Q: The target is the DUF192 domain-containing protein from Castellaniella, and the binder is a nanobody, with both chains numbered sequentially from their first residue.
Target sequence: MRLYCARSFAARLLGLRLWPDWGARPRGLLLPGCRAVHTLGLAQPVDLVFLDAAGRVVRVLPRVDPGRCVLCRRARAVVELPAGYCARRDWRAQVEAAWLGRKIVV
Starting nanobody: EVQLLESGGGLVQAGDSLRLSCAASGRTSSTSYMGWFRQAPGKEREFVAAILLIISFTYYADSVKGRFTISRDNAKNTVYLQMNSLKPEDTAIYYCAAFAGHPRRLGIDPEQYDYWGQGTQVTVSS

Modelled complex:
């Protein structure tokens, strides 16, 4: 799993194209400092994972349709994943490792 | 570099209506949201309403749903907050704000917003 951290104007345009856009490898969008997202303008459903400040999963919403708004008051980051990713056996470890790798890197 | 110029605040009676305006200038083409926040004395700044500019999608705090309407003049870089059925608890400084970050975020957190107006006082007497 590869996570893209959405910070810049260019990443803003990429974030509107949740995939899979191309390639065999699944990609996710990480929105740090975020507790509320929308799915407006998406072409297909996504899985949403809400993380607390320590990167622990506090809520999972599988297969959220386009055109929705979602708030998790306990969350401090959101990960948007391809629909169905959270049915994989190792999805939690992959998401938490990707988040921790971002935080621990010096 | 976005400048926000607010207007329309004042003193009104409970049950009255008031319309706030926010004119945006500068590099507005990179702006994802414009929104309204308010801060009552002794309280934290709280979300009121926002509009996602690329699709004109609007959303509101629960406390103002059905009473307040955010809108945009497509020919101008101006956003409005129509406030109907005003209550004394709506008394606050109202701030216009603009967010140039990722549009996937729902723009409800003041920390996300990059540009702020000076604020305009709204006072609702009983």
């Amino acid at each position: 799993m590869r996570l893209y951290c959405a910070r810049s104007f260019a990443a803003r345009l990429l974030g509107l194209r949740l995939w899979p856009d191309w390639g065999a490898r699944p990609r996710g969008l990480l929105l740090p400092g975020c507790r509320a997202v929308h799915t407006l303008g998406l072409a297909q459903p996504v899985d949403l994972v809400f993380l607390d400040a320590a990167g622990r999963v506090v809520r999972v919403l599988p297969r959220v349709d386009p055109g929705r708004c979602v708030l998790c008051r306990r969350a401090r980051a959101v990960v948007e994943l391809p629909a169905g990713y959270c049915a994989r056996r190792d999805w939690r470890a992959q998401v938490e490792a990707a988040w921790l790798g971002r935080k621990i890197v010096v | 570099e976005v400048q926000l110029l607010e207007s329309g605040g004042g003193l009104v009676q409970a049950g009255d209506s008031l319309r706030l305006s926010c004119a945006a200038s500068g590099r507005t083409s990179s702006t994802s949201y414009m929104g309204w926040f308010r801060q009552a004395p002794g309280k934290e700044r709280e979300f009121v309403a926002a509009i996602l500019l690329i699709i004109s999608f609007t959303y509101y705090a629960d406390s103002v749903k059905g009473r307040f309407t955010i809108s945009r003049d497509n020919a101008k870089n101006t956003v409005y907050l129509q406030m109907n059925s005003l209550k004394p608890e709506d008394t606050a400084i109202y701030y216009c704000a603009a967010f140039a970050g990722h549009p996937r975020r729902l723009g409800i957190d003041p920390e996300q917003y990059d540009y702020w107006g000076q604020g305009t006082q709204v006072t609702v007497s009983s």
All structures and binding effects discussed here are computed, by modelling each interface and scoring the model, and none is measured. What does the first replacement, His102Pro in CDR3, do?

A: It is predicted to be damaging, so the starting design remains the parent sequence. The parent's His102 packs against the target's Ala6, Arg12 and Leu31, and its side chain hydrogen-bonds to the backbone of Ala11. The model cannot place Pro102 reliably. A likely reason is that proline's side chain has no polar group to replace that hydrogen bond.

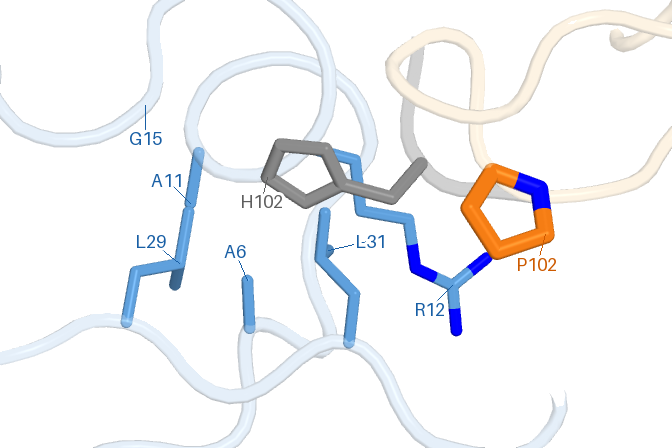
His102Pro near target residues Ala6, Ala11, Arg12 and Leu31, with the old side chain gray, the new one orange and the target blue. Only one of the repeated predictions is pictured each time, with dashes for its possible hydrogen bonds; the text follows the consensus of the predictions, so the two can differ.

Q: Next comes Ile54Phe/Pro103Val/Ile108Val/Asp109Gly, one replacement in CDR2 and three in CDR3. How does this variant fare?

A: It is predicted to bind worse, and the parent sequence stays. In the parent, Ile54 lightly touches the target's Leu16 and Ile108 grazes Ala36. Pro103 packs on Arg12 and makes a backbone hydrogen bond to His38, while Asp109 forms a salt bridge with Arg35. None of the four new residues has a dependable modelled position. Glycine has no charge to offer Arg35, which may contribute, but the variant cannot divide the blame.

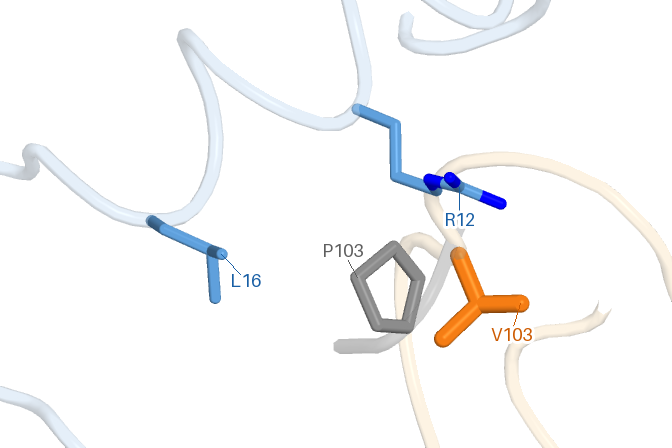
Pro103Val near target residues Arg12 and Leu16, with the variant laid onto the earlier design's pose.

Q: What about Ser29Asp/Tyr33Trp, both in CDR1?

A: The predicted effect is positive, and this variant becomes the parent sequence. Ser29 has no steady contact with the target, and Asp29 only brushes Phe9. Tyr33 hydrogen-bonds to the target's His38, whereas Trp33 merely grazes it. In CDR3, Arg105 also loses a hydrogen bond to the backbone of Pro32. On paper the contacts look poorer, so they do not explain the gain, and neither replacement can claim it alone.

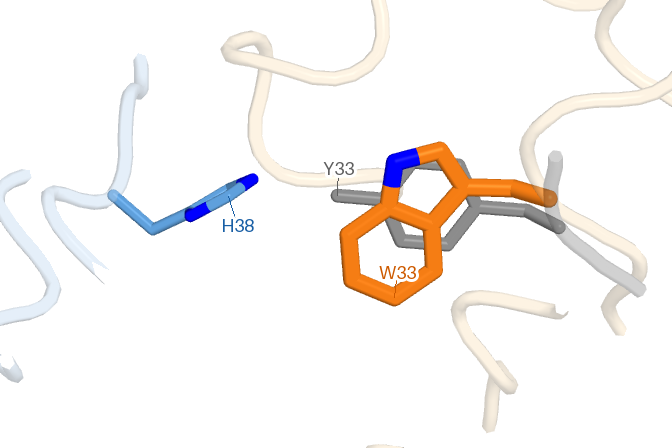
Tyr33Trp beside the target's His38.

Q: Asp29Leu/Arg104Met changes CDR1 again, along with CDR3. What is the outcome?

A: A large predicted loss, so Asp29 and Arg104 stay. Arg104 is richly connected in the parent sequence: it has a salt bridge with the target's Glu80, side-chain hydrogen bonds to the backbones of Gly15 and Leu40, a backbone-to-backbone bond with His38, and packing on Leu31 and Leu42. Asp29 only skims Phe9. Neither new side chain is placed with confidence. Methionine carries no charge to pair with Glu80, which probably matters, although the two replacements were made together.

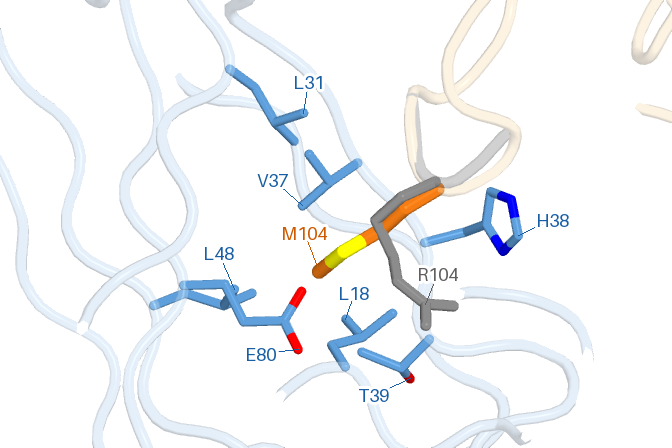
Arg104Met near target residues Leu31, His38 and Glu80.

Q: His102Ile returns to CDR3, this time alone. Does a branched hydrophobic side chain suit the site?

A: No, it is predicted to be severely damaging, and His102 is kept. In the current parent sequence, His102 packs on the target's Ala6 and Leu31. Isoleucine should be at home beside such residues, yet the model finds no settled place for it. Perhaps hydrophobic character alone is not enough here, and the polarity of histidine counts too.

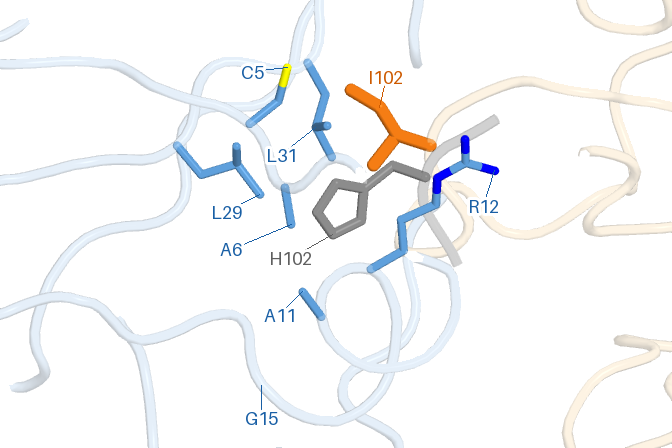
His102Ile near target residues Ala6, Ala11 and Leu31.

Q: Now two neighbouring arginines are replaced together, as Arg104Leu/Arg105Ala. What follows?

A: This variant is predicted to bind more weakly, so both arginines remain. Leu104 keeps the backbone bond with the target's His38 but loses the salt bridge with Glu80, the side-chain hydrogen bonds and the packing. Arg105 had packed on Cys34 and hydrogen-bonded to the backbone of Gly33; Ala105 makes only faint contacts, among them Leu31 and Cys34. The lost charge at 104 is a plausible cause, but the pair does not separate the two positions.

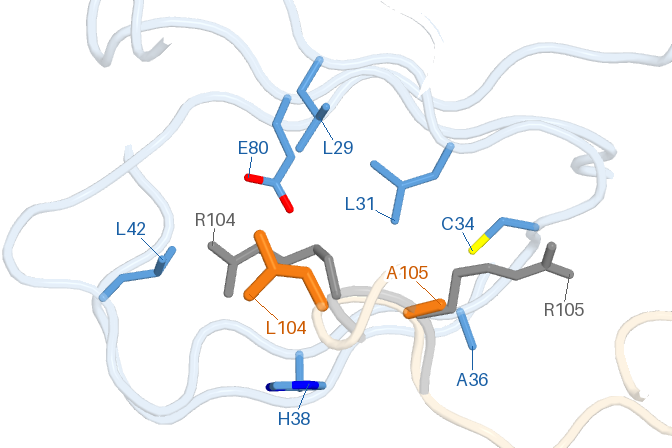
Arg104Leu/Arg105Ala near target residues Leu31, Cys34, His38 and Glu80.

Q: Tyr59Arg puts a positive charge in CDR2. How is it predicted to perform?

A: Worse, and Tyr59 stays. Both the old tyrosine and the new arginine pack on the target's Cys69, so the listed contacts do not account for the loss. One possibility is that a charged side chain is less comfortable than an aromatic one at this spot.

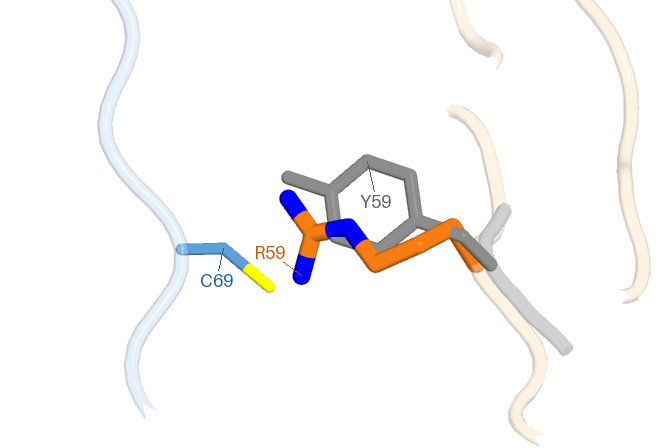
Tyr59Arg against the target's Cys69.

Q: Leu52Phe/Ile108Tyr enlarges one side chain in CDR2 and one in CDR3. Is the extra bulk tolerated?

A: It is not: the predicted effect is strongly negative, and the parent sequence is unchanged. Leu52 lightly touches the target's Leu16 and His38, and Ile108 packs on Ala36. Neither aromatic replacement settles into a reliable position. The added size may be hard to accommodate, but which of the two does the harm is unresolved.

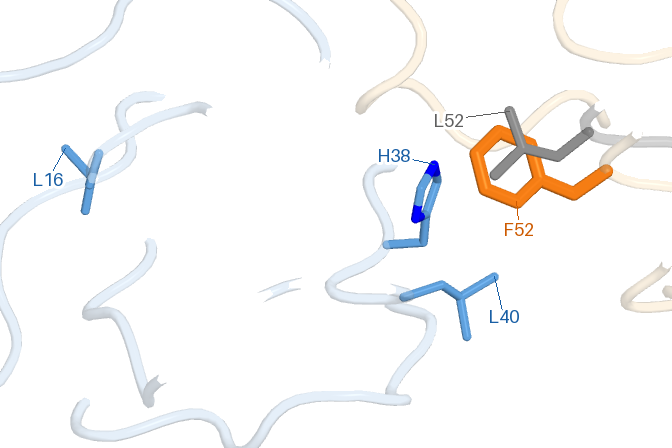
Leu52Phe near target residues Leu16, His38 and Leu40.

Q: Arg104Tyr tests that CDR3 arginine by itself. What happens?

A: A large predicted loss, this time traceable to position 104 alone, so Arg104 is retained. The arginine's salt bridge with the target's Glu80, its hydrogen bonds to the backbones of Gly15 and Leu40 and its packing on Leu31 and Leu42 have no dependable counterpart in the model with tyrosine. Tyrosine is polar and large but normally uncharged, so it cannot replace the salt bridge.

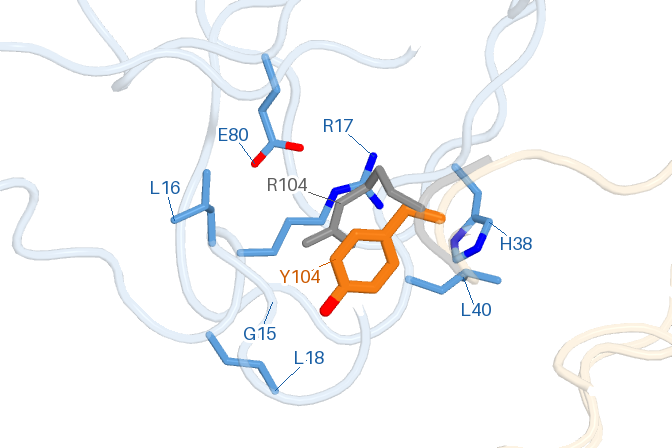
Arg104Tyr near target residues Gly15, Leu40 and Glu80.

Q: Further along CDR3, what does Ile108Leu/Asp109Tyr do?

A: It is predicted to be tolerated, with essentially no change, and the parent sequence keeps Ile108 and Asp109. Ile108 packs on the target's Ala36; Leu108 touches Ala36 and Leu71 only lightly. Tyr109 gives up the salt bridge with Arg35 but packs on that same residue, and Arg104 gains a hydrogen bond to the backbone of Leu16. These gains may offset the lost charge pairing.

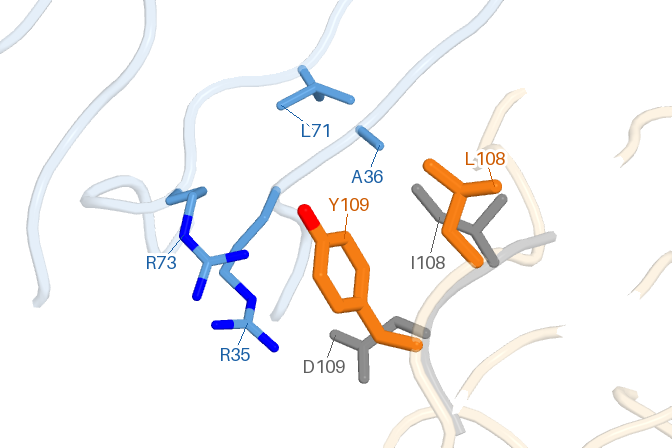
Ile108Leu/Asp109Tyr near target residues Arg35, Ala36 and Leu71.

Q: Arg105Met replaces a charged CDR3 side chain with a flexible hydrophobic one. Is that a good trade?

A: It is predicted to be advantageous, and Met105 enters the parent sequence. Arg105 hydrogen-bonds to the backbone of the target's Gly33 and packs on Cys34. Met105 loses that bond but packs on both Leu31 and Cys34, while His102 loses its packing on Ala6. An uncharged, hydrophobic side chain probably suits these neighbours better.

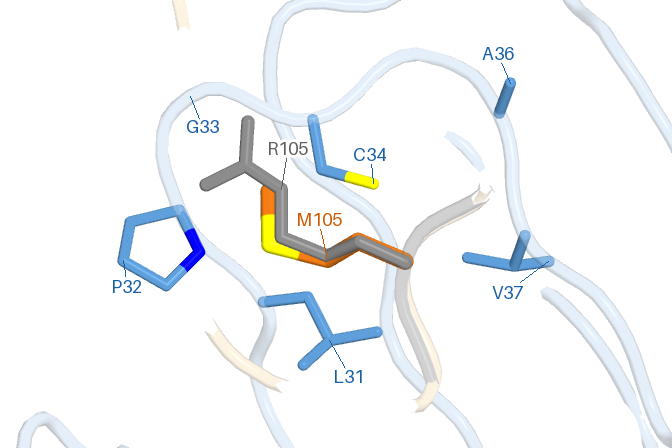
Arg105Met near target residues Leu31, Gly33 and Cys34.

Q: With Met105 in place, what does Pro103Gln/Arg104Met do?

A: It is predicted to bind far worse, and the parent sequence holds. Gln103 keeps the backbone hydrogen bond to the target's His38 but loses proline's packing on Arg12 and Leu16. Met104 also keeps its backbone bond with His38 and still packs on Glu80, but without the salt bridge. His102 regains packing on Ala6, which evidently does not compensate. Loss of charge pairing at Glu80 is a likely factor, though the replacements are not separated.

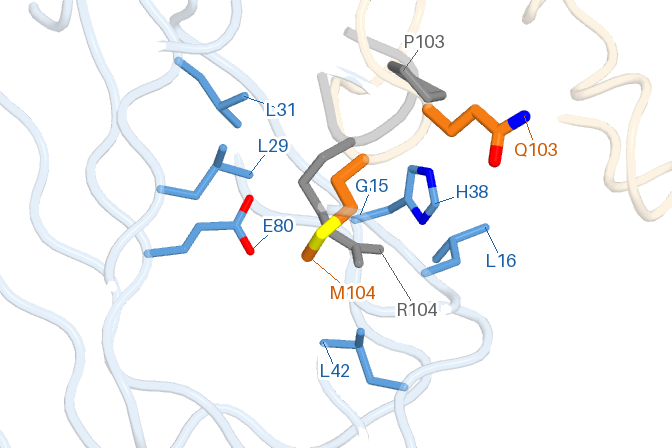
Pro103Gln/Arg104Met near target residues Leu16, His38 and Glu80.

Q: Thr31Ile/Ser56Gly/Glu111Pro/Gln112Asn spreads four replacements over the three CDRs. What is predicted?

A: A gain, and all four are carried into the parent sequence. Positions 31, 56 and 111 have no steady contact with the target before or after. Asn112 preserves the side-chain hydrogen bond that Gln112 makes to the backbone of Gly33, and Arg104 adds packing on Val37. That small change hardly explains the improvement, and the credit cannot be assigned to any one replacement.

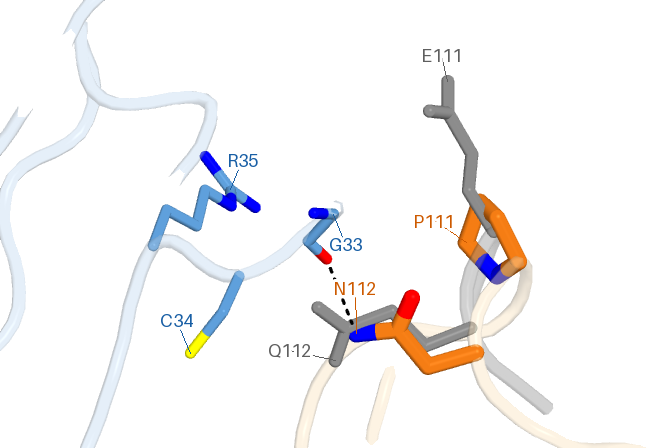
Glu111Pro/Gln112Asn near target residues Gly33, Cys34 and Arg35.

Q: Leu106Gln places a polar side chain in the middle of CDR3. What does it do?

A: It is predicted to be highly damaging, so Leu106 stays. The leucine packs on the target's Ala36, Val37 and Cys69 and shares a backbone-to-backbone hydrogen bond with Ala36. Gln106 has no trustworthy position. A polar amide is probably a poor match for this largely hydrophobic patch.

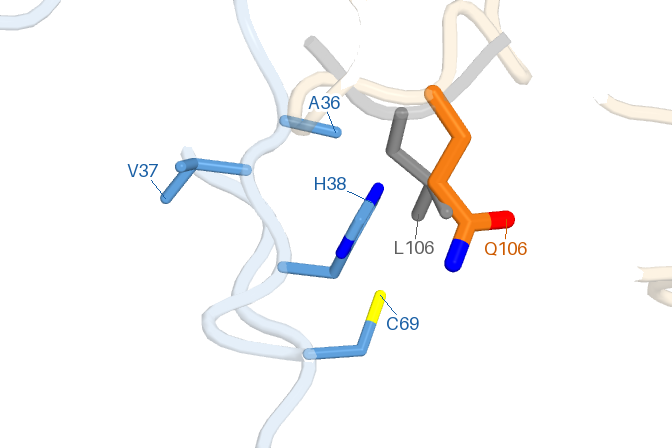
Leu106Gln near target residues Ala36, Val37 and Cys69.

Q: Phe57His/Asn112Tyr pairs a CDR2 replacement with one in CDR3. How does it fare?

A: It brings a large predicted loss, and the parent sequence stands. Phe57 packs on the target's Leu40 and Cys69, but His57 reaches only Leu40. Tyr112 keeps the hydrogen bond to the backbone of Gly33 and also packs on that glycine. Arg104 loses its hydrogen bond to the backbone of Leu16. The smaller, more polar ring at 57 may be to blame, but the pairing leaves this open.

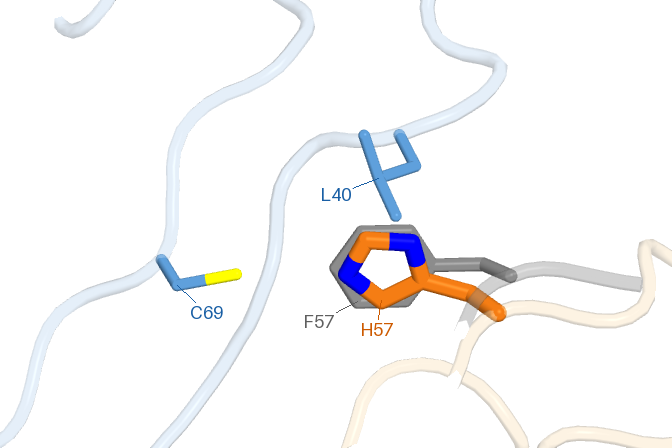
Phe57His near target residues Leu40 and Cys69.

Q: Arg104Tyr/Leu106Gly/Ile108Pro/Asp109Gly rewrites much of CDR3. What is the result?

A: The predicted effect is strongly negative, and the parent sequence is kept. It removes Arg104's salt bridge with the target's Glu80, Leu106's packing on Ala36, Val37 and Cys69, Ile108's packing on Ala36 and Asp109's salt bridge with Arg35. None of the replacements is confidently placed. Losing charge and hydrophobic bulk together is a reasonable explanation, without a verdict on any single position.

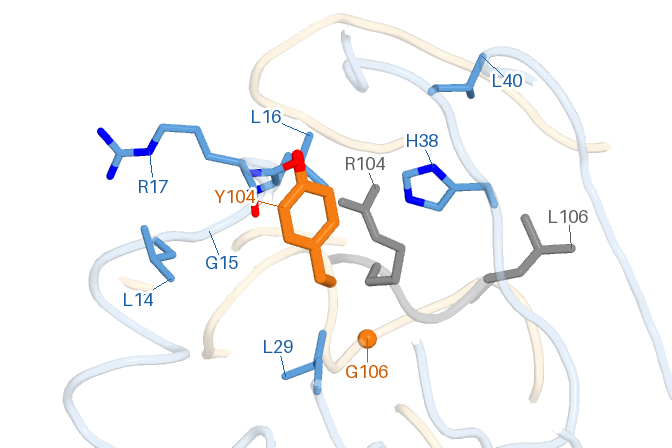
Arg104Tyr/Leu106Gly near target residues Leu16, Leu29, His38 and Leu40, with the variant laid onto the earlier design's pose.

Q: What does Pro103Ile do on its own?

A: It is predicted to bind more weakly, so Pro103 remains. Ile103 keeps the backbone hydrogen bond to the target's His38 but loses packing on Gly15 and Leu16. Next door, Arg104 loses its hydrogen bond to the backbone of Leu16 and its packing on Val37. The branched side chain seems to fit less well here than the compact proline.

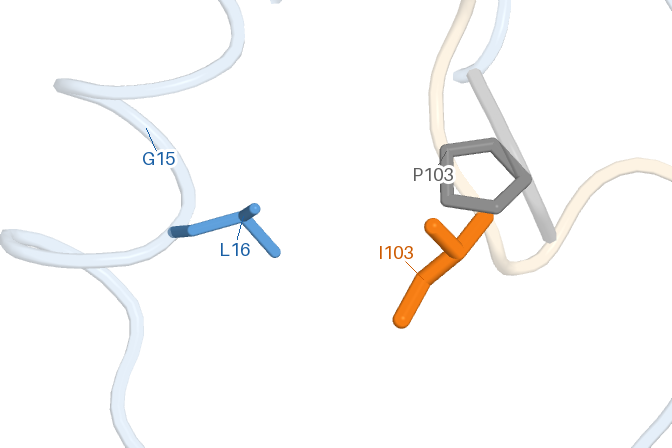
Pro103Ile near target residues Gly15 and Leu16.

Q: And His102Tyr, which keeps an aromatic ring that can hydrogen-bond?

A: It is predicted to be severely damaging, and His102 stays. The histidine's side chain hydrogen-bonds to the backbones of the target's Ala11 and Gly15. Tyr102 loses both bonds, though it still packs on Ala6, Leu29 and Leu31, and gains packing on Arg12 and a hydrogen bond to Glu80. Arg104 loses its contacts with Leu16. The larger ring probably disturbs this crowded corner more than its new contacts repay.

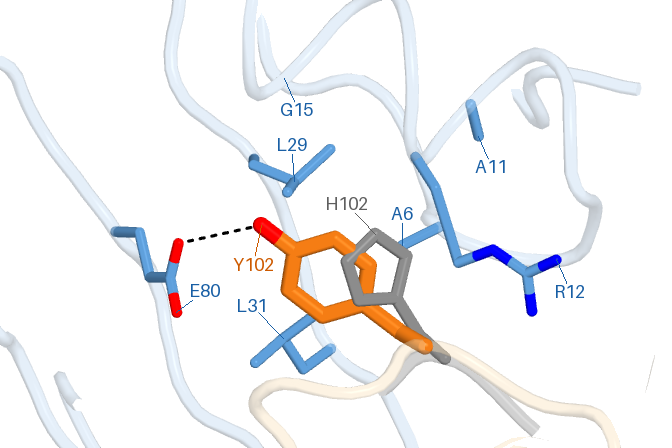
His102Tyr near target residues Ala11, Gly15, Leu29 and Glu80.

Q: Which design is best overall, and what does this target want from a binder?

A: The best is the parent sequence carrying Ser29Asp, Thr31Ile, Tyr33Trp, Ser56Gly, Arg105Met, Glu111Pro and Gln112Asn. It is predicted to bind far better than the starting design, though its modelled interface is only moderately confident.
Final nanobody: EVQLLESGGGLVQAGDSLRLSCAASGRTDSISWMGWFRQAPGKEREFVAAILLIIGFTYYADSVKGRFTISRDNAKNTVYLQMNSLKPEDTAIYYCAAFAGHPRMLGIDPPNYDYWGQGTQVTVSS

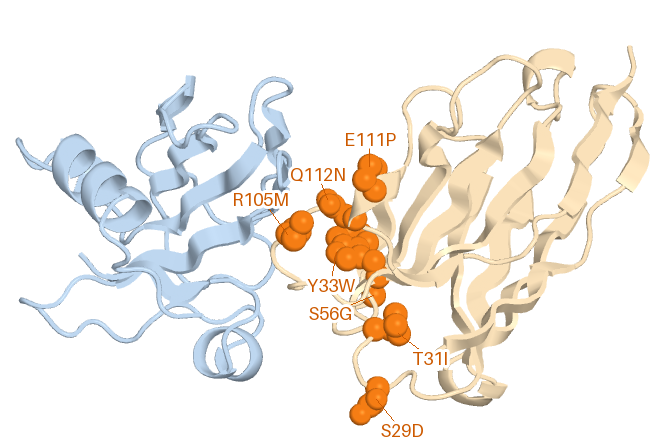
The whole final complex, with the target pale blue, the binder pale orange and the side chains that differ from the start shown as orange spheres.

The predictions favor a binder that leans on CDR3. Position 104 wants arginine, to pair with the target's Glu80 and reach nearby backbone; tyrosine alone is heavily penalized, and variants containing methionine or leucine there also lose. Position 102 wants histidine, since proline, isoleucine and tyrosine each fail alone. Position 103 favors proline: isoleucine alone is worse, and valine and glutamine appear only in losing combinations. Position 106 needs a hydrophobic side chain such as leucine against Ala36, Val37 and Cys69, and glutamine should be avoided. At 105, methionine beats arginine beside Leu31 and Cys34.

In CDR2, tyrosine is preferred to arginine at 59, and phenylalanine at 57 looks worth keeping, though histidine was tried there only alongside another replacement. Other lessons are looser. Asp109's salt bridge with Arg35 seems dispensable when tyrosine packs there and leucine sits at 108, but glycine at 109 appears only in losing groups. The CDR1 pair Asp29/Trp33 and the later group of four help as sets, for reasons the contacts do not reveal.